# Shaping a minibinder for an anti-sigma factor antagonist

Our target is an anti-sigma factor antagonist from Quadrisphaera: MRRPLDVDLHRNDENDEVEVLHLIGDLDLQSAPELRGWSSELLAEPADGGERATVVVVDLTDVPFVDSTGVGALLSVRREVRARGGELVLAGPSPELRHLLGSLGLPAVLRVYDTRDDAVAHLRQPDVSS

We start from this 72-residue minibinder: PSKYSLKEIYEFIVDEMPDEDIFDFLRAQHNNNEKAFDRLVKRLRRLMEESDDPEVIEMARLLIELLEEARR

Predicted structure:
């Protein structure tokens, strides 16, 4: 029995146009369906009916292993976010995941940051952030 | 000569095609998975035959070329 992927989606406290999708555990063939199930549910309209997520930051700091199936699930979530007018970026990938993304050519379409804080900071323009 | 950049070709597969095709693209590219390659190429050829959008037809053709080049 495979260890489940824990998924937590929360609004960034400092920028309410950013939501953080925190993943904990391996992202692979067994857990990819769980991520896609969670993304459909978590990205559904908020209880108040507004569009809340302009940007979703996927925090991968606690994801020690990702294979190509896991990457596919991330791309599926990205497509759902973009269909709602948003953008998805990655933060904190392991060195192995960075190599995988590079070998797949995906930095052309996936923005990757070293940390969650870097991603949030990039999404705040200098003329509005101070 | 292709009028689409590599980035545009990647955006086509990840933004416009169904999840099954994204997964098969990744499996073919990462592990040289022949079954995933064959499934994806079949789907792209069918798309080329069935689509009435010239841009979709050209992008599908270019994806096939990308996949075939990577197998060398």

The site on the target is mostly helical. It offers hydrophobic side chains at V71, L75, L100, L104, L106 and V109, small polar ones at S68, T69 and S76, and positive charges at R36, R78, R79 and R82.

Every structure here is computed, and every gain or loss in binding is a model's prediction, with nothing measured. Each candidate makes one or more swaps in the working design, the best binder so far, and is compared with it.

## The second and third helices

We begin with K42A, in the binder's third helix. The model cannot place the starting design reliably on the target, so we have no contacts for K42. The result is a predicted loss. The placement stays uncertain, leaving no structural explanation.

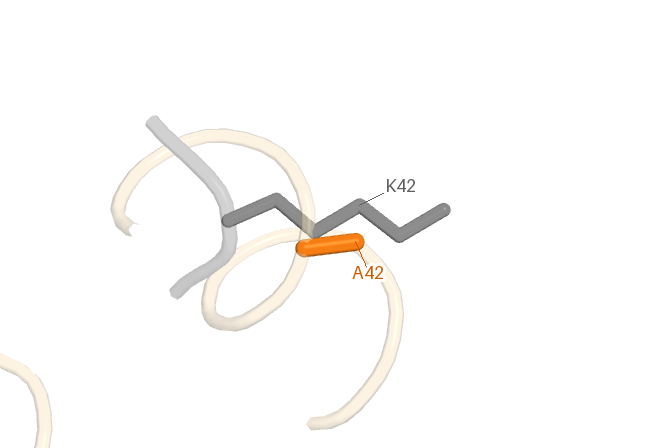
K42A, with no target residue near enough to draw; close-ups show the old side chain in gray, the new one in orange and target residues in blue. These views use one predicted model apiece and draw its polar contacts as dashes; the description keeps to bonds found in a majority of the models.

Q29D puts a negative charge in the second helix, again with no known partners for the old residue. Predicted binding falls, and without a settled pose we cannot say why.

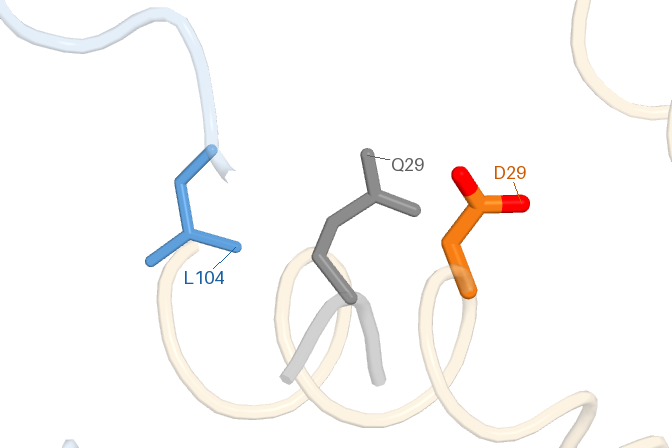
Q29D, shown with target L104.

In the same helix, F23Q trades an aromatic ring, whose contacts are also unknown, for a polar amide. This brings a predicted gain and becomes the working design. The binder now has a credible pose, with Q23 grazing target R36, S68, T69 and G72. Glutamine probably suits this polar patch better than a bulky hydrophobic ring does.

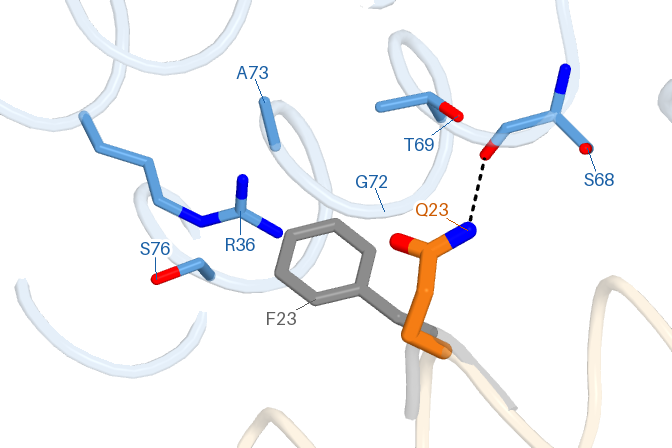
F23Q among target R36, S68, T69, G72, A73 and S76.

## Around the loop between the first two helices

Next comes D19A/Q23M. Binder D19 forms a hydrogen bond with target S76 and a salt bridge with R79, while Q23 has the light contacts we just met. The pair gives a predicted loss, and the pose becomes uncertain. Removing polar groups from a polar patch is a plausible cause, though we cannot divide the blame between the swaps.

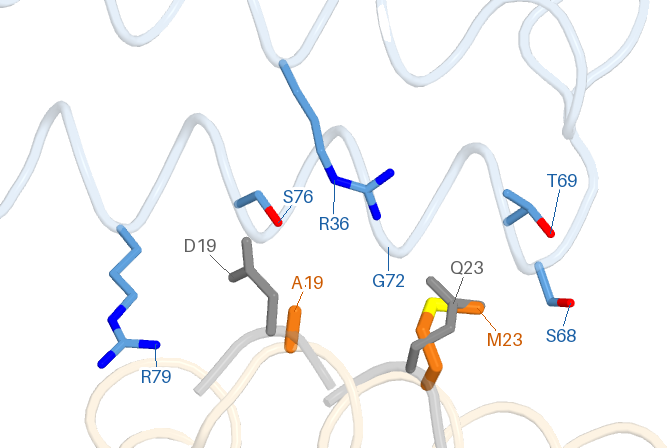
D19A/Q23M with target R36, S68, T69, G72, S76 and R79.

M17D changes a loop residue that makes a backbone hydrogen bond to target R79. The predicted loss is large, and no reliable placement remains. An acid near arginine may look attractive, but a backbone bond needs no charged side chain. Perhaps methionine helps hold the loop in shape.

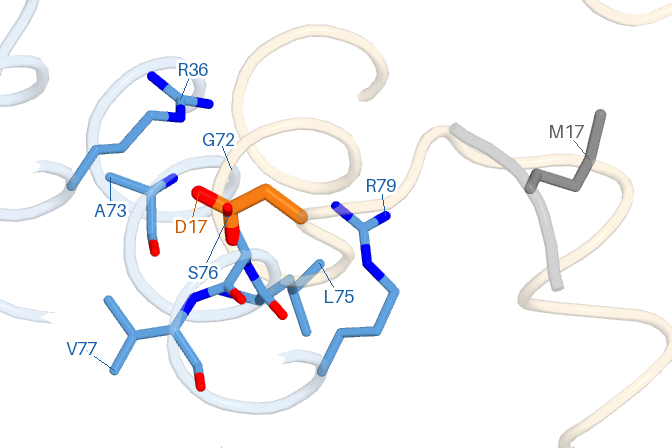
M17D laid onto the earlier design's pose, with target residues including R36, L75, S76 and R79.

## The first helix

E11R/V14A reverses one charge and shortens a hydrophobic side chain. Binder E11 only brushes target V109, whereas V14 rests against L75 and V109. We get a predicted loss, with no dependable pose. Alanine may leave a gap over those hydrophobic residues, but this candidate alone cannot separate the two swaps.

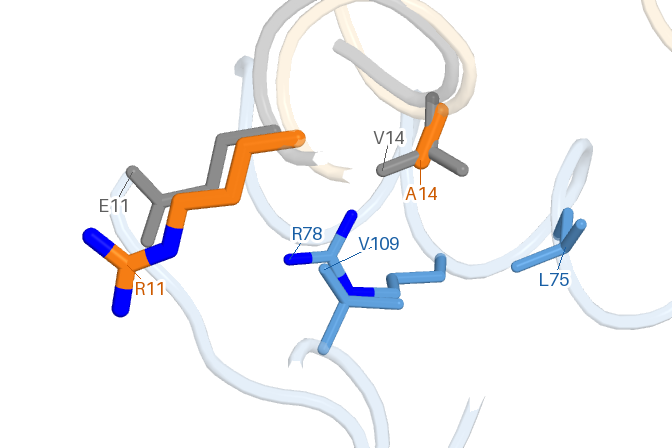
E11R/V14A beside target L75, R78 and V109.

Now consider Y10K. The binder's tyrosine lies against target L104, G105, L106 and V109, and hydrogen-bonds to the backbone of L104. Predicted binding drops sharply, and the model no longer settles on a pose. A flexible, charged lysine is probably a poor substitute for a broad ring on this nonpolar surface.

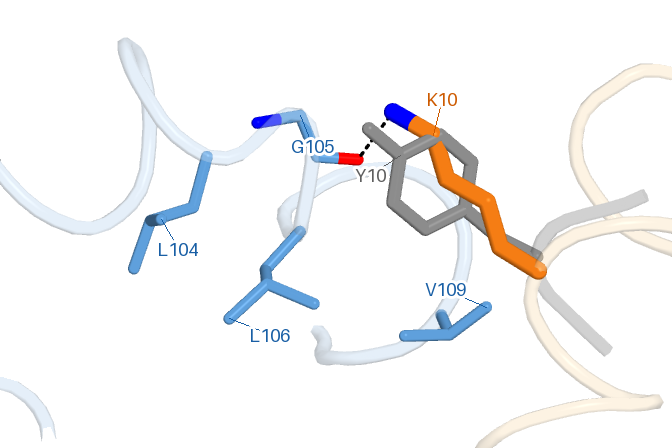
Y10K with target L104, G105, L106 and V109.

Y10E puts the opposite charge in place of the same ring and its hydrogen bond. Here too we see a large predicted loss and an unresolved pose. Since both charges fare badly, the likely problem is losing what tyrosine provides.

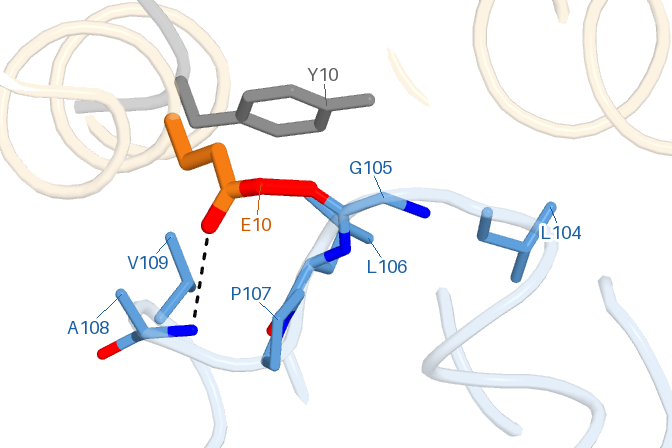
Y10E along the target stretch from L104 to V109.

## Both helices along the hydrophobic patch

E11R/Q29L alters two peripheral binder residues, with E11 skimming target V109 and Q29 skimming L104. Predicted binding is essentially unchanged, so the working design stays. R11 leans on V109 but comes near the like charge of target R78, effects that may cancel, and L29 still only grazes L104. Since R11 is tolerated here, V14A becomes the likelier cause of the loss with E11R/V14A.

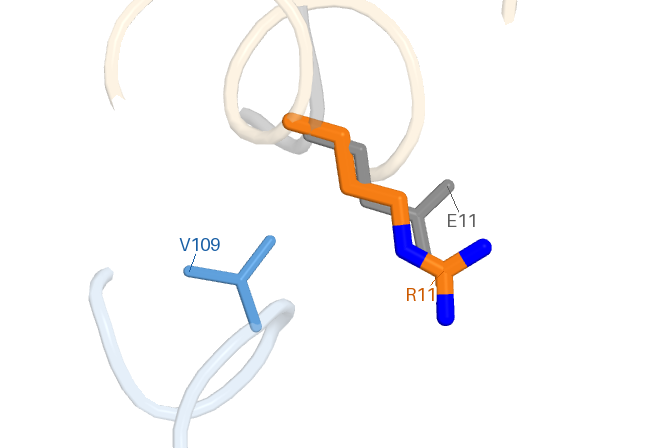
E11R next to target V109.

V14F/L26V enlarges one hydrophobic residue and shrinks another. V14 touches target L75 and V109, and L26, in the second helix, touches V71, L75 and L104. The outcome is a predicted gain, and we carry both swaps forward. F14 keeps the valine's partners and adds target L106, V26 sits against S68 and V71, and binder D15 now rests on target R82. The size changes may complement each other, though neither is tested alone.

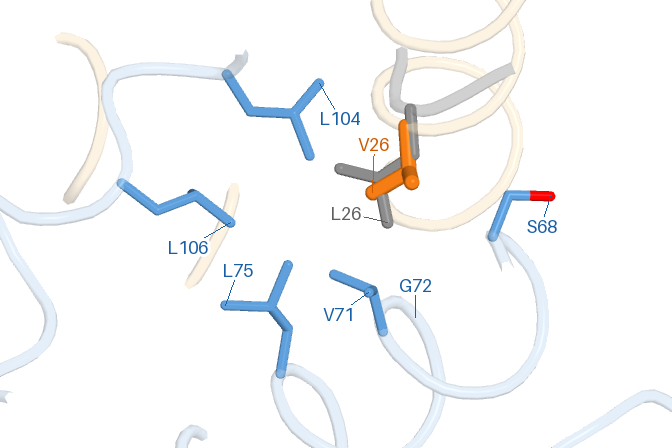
L26V with target S68, V71, G72, L75, L104 and L106.

One turn along the second helix, H30L replaces a histidine that lies against target S68 and L100. Predicted binding improves, and L30 joins the working design. Leucine retains those contacts and also reaches V71 and L104, probably fitting the hydrophobic patch better than a polar ring. Elsewhere, binder L6 shifts from target A108 to G105, which binder Y10 leaves. Binder K7 meets A108, and Q23 hydrogen-bonds to the backbone of target G72.

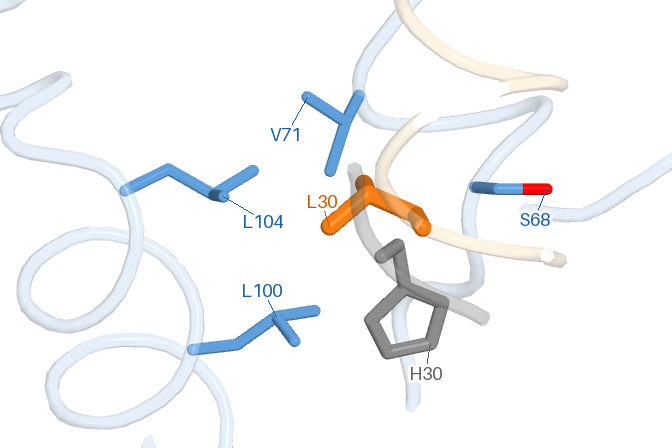
H30L among target S68, V71, L100 and L104.

## The arginine cluster

In D15Y/I22L, the first swap removes an aspartate that forms salt bridges with target R78 and R82. The second reshapes a side chain resting on target L75. A large predicted loss follows, and the binder has no clear placement. The missing charge pairing is an appealing explanation, but the altered branching at position 22 could also contribute.

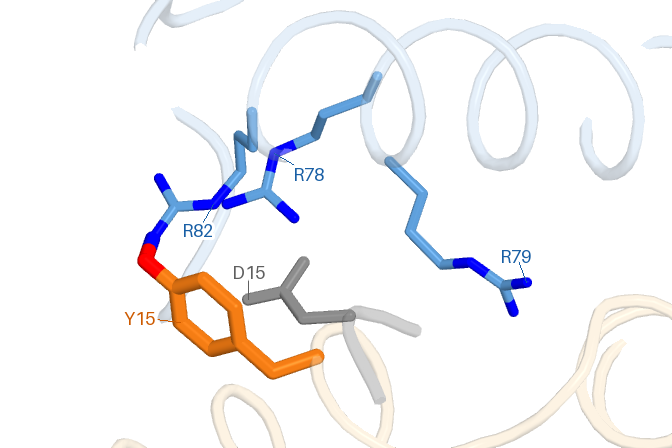
D15Y near target R78, R79 and R82.

## The early turns of the first helix

Y10V tries a small hydrophobic residue where tyrosine now contacts target L106 and V109 and still bonds to the L104 backbone. The predicted loss is large, with no trustworthy pose. Hydrophobicity alone seems insufficient. Together with lysine and glutamate, valine suggests that this position needs tyrosine's ring, its hydroxyl, or both.

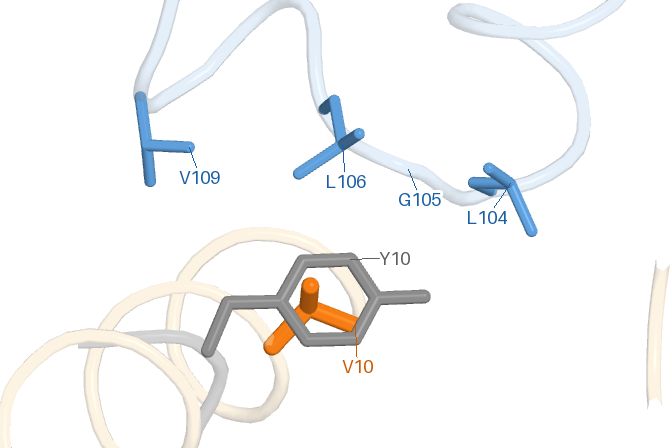
Y10V with target L104, G105, L106 and V109.

L6M replaces a leucine touching target G105 with a more flexible side chain. It produces a predicted loss. M6 finds no lasting contact, and binder K7 loses target A108, although Y10 regains G105. Branched leucine may be better at seating this end of the helix.

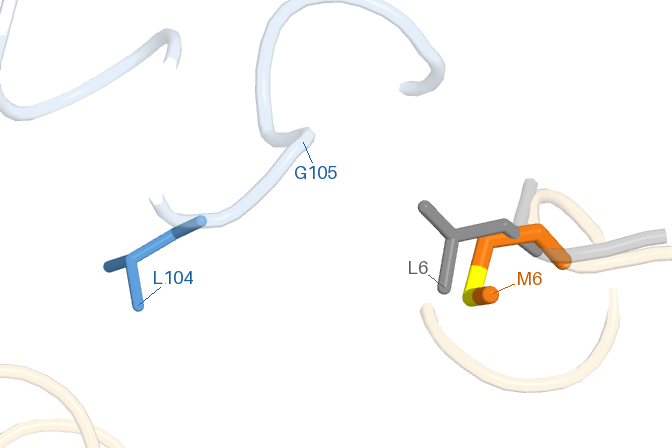
L6M beside target L104 and G105.

E11Q neutralizes a glutamate that, in the present working design, forms a salt bridge with target R82. The prediction is about level, and we keep E11. Q11 rests on target V109, while binder Y10 trades its hydrogen bond and its L106 contact for packing against L104, G105 and A108. Binder L6 loses G105. The salt bridge appears dispensable, perhaps because the new packing compensates.

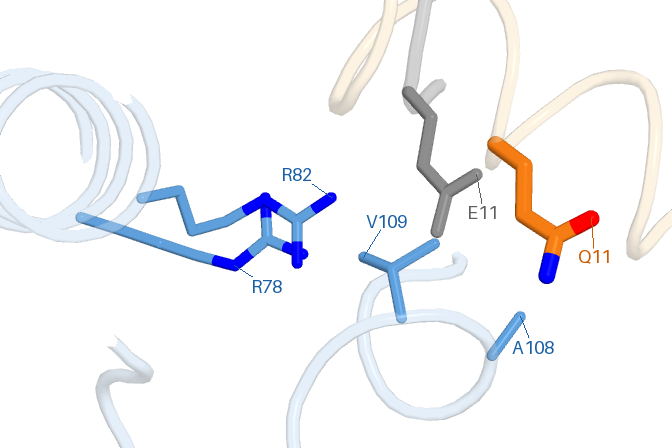
E11Q with target R78, R82, A108 and V109.

## On and off the contact face

V26Q puts an amide where the binder's valine sits against target S68 and V71. We see a steep predicted loss, and the pose becomes unreliable. Both leucine and valine allow a defined pose here, so a longer, polar side chain is probably hard to bury.

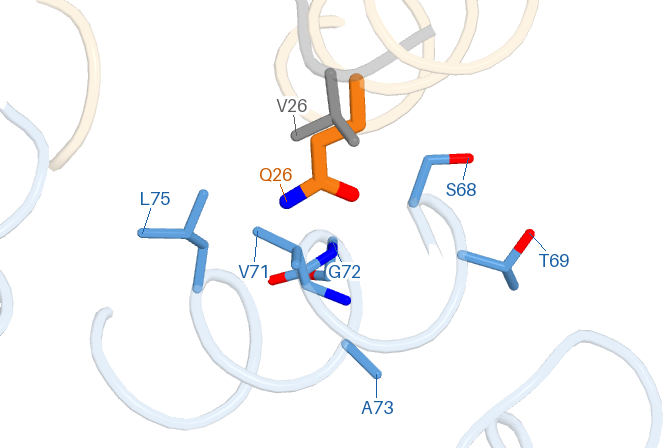
V26Q laid onto the earlier design's pose, with target residues including S68, V71, G72 and L75.

I13V trims a first-helix residue that has no persistent contact with the target. The model predicts a loss. V13 makes no steady contact either, but binder K7 loses target A108, and binder Q23 loses its hydrogen bond and packing with G72. The effect is presumably indirect, perhaps through the way the binder's helices fit together.

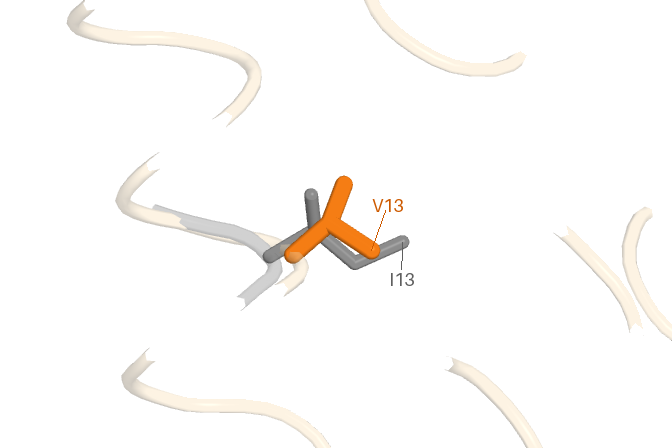
I13V, with no target residue close enough to draw.

R27N replaces a second-helix arginine, also without a stable partner on the target, with a short, neutral amide. This yields a predicted gain, and we keep it. N27 hydrogen-bonds to target S68, and binder Q23 leaves G72 to bond with the S68 backbone. These bonds probably help, as may removing a positive charge from a binder facing an arginine-rich site.

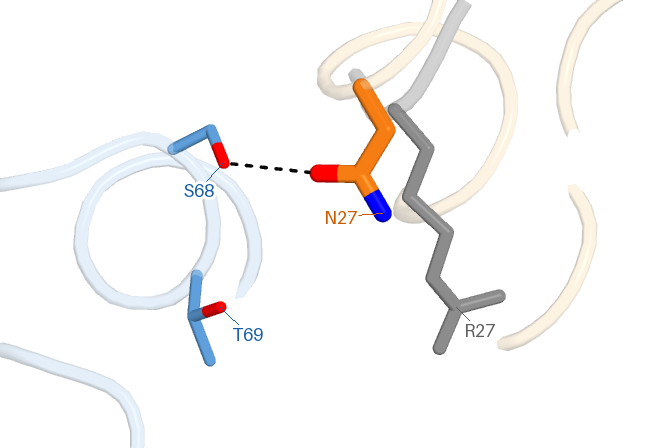
R27N beside target S68 and T69.

## The whole interface

The best design overall carries V14F/F23Q/L26V/R27N/H30L. It has a confidently modelled interface and a large predicted gain over the start.

Its sequence is: PSKYSLKEIYEFIFDEMPDEDIQDFVNAQLNNNEKAFDRLVKRLRRLMEESDDPEVIEMARLLIELLEEARR

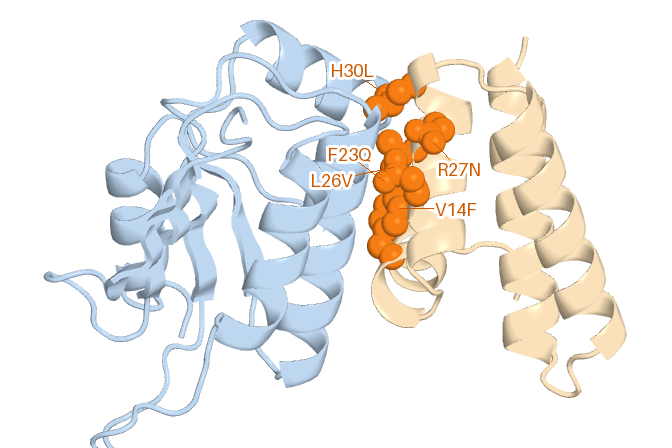
The final complex, with the target in pale blue, the binder in pale orange and the side chains that differ from the start as orange spheres.

So what does this target want from a binder? The predictions favor a closely fitted hydrophobic center. Binder Y10 covers target L106 and V109 while bonding to the L104 backbone, and L30 reaches V71, L100 and L104. An aromatic F14 and a compact V26 are favored as a pair. L6 and I13 appear to support this arrangement, since even conservative swaps there reduce predicted binding.

Around that center, the predictions favor matching polar chemistry. Neutral amides at binder positions 23 and 27 hydrogen-bond with target S68, as does the untested N31, and Q23 also bonds to R36. Binder D15 pairs with target R78 and R82, and D19 with R36 and R79, although each acid is tested only within a double swap. Position 11 looks more forgiving.

The predictions argue against charged or small residues at position 10, a long polar side chain at 26, aspartate at 17 and a bulky hydrophobic residue at 23. They also suggest caution about shrinking position 14 or removing the aspartates that face the target's arginines.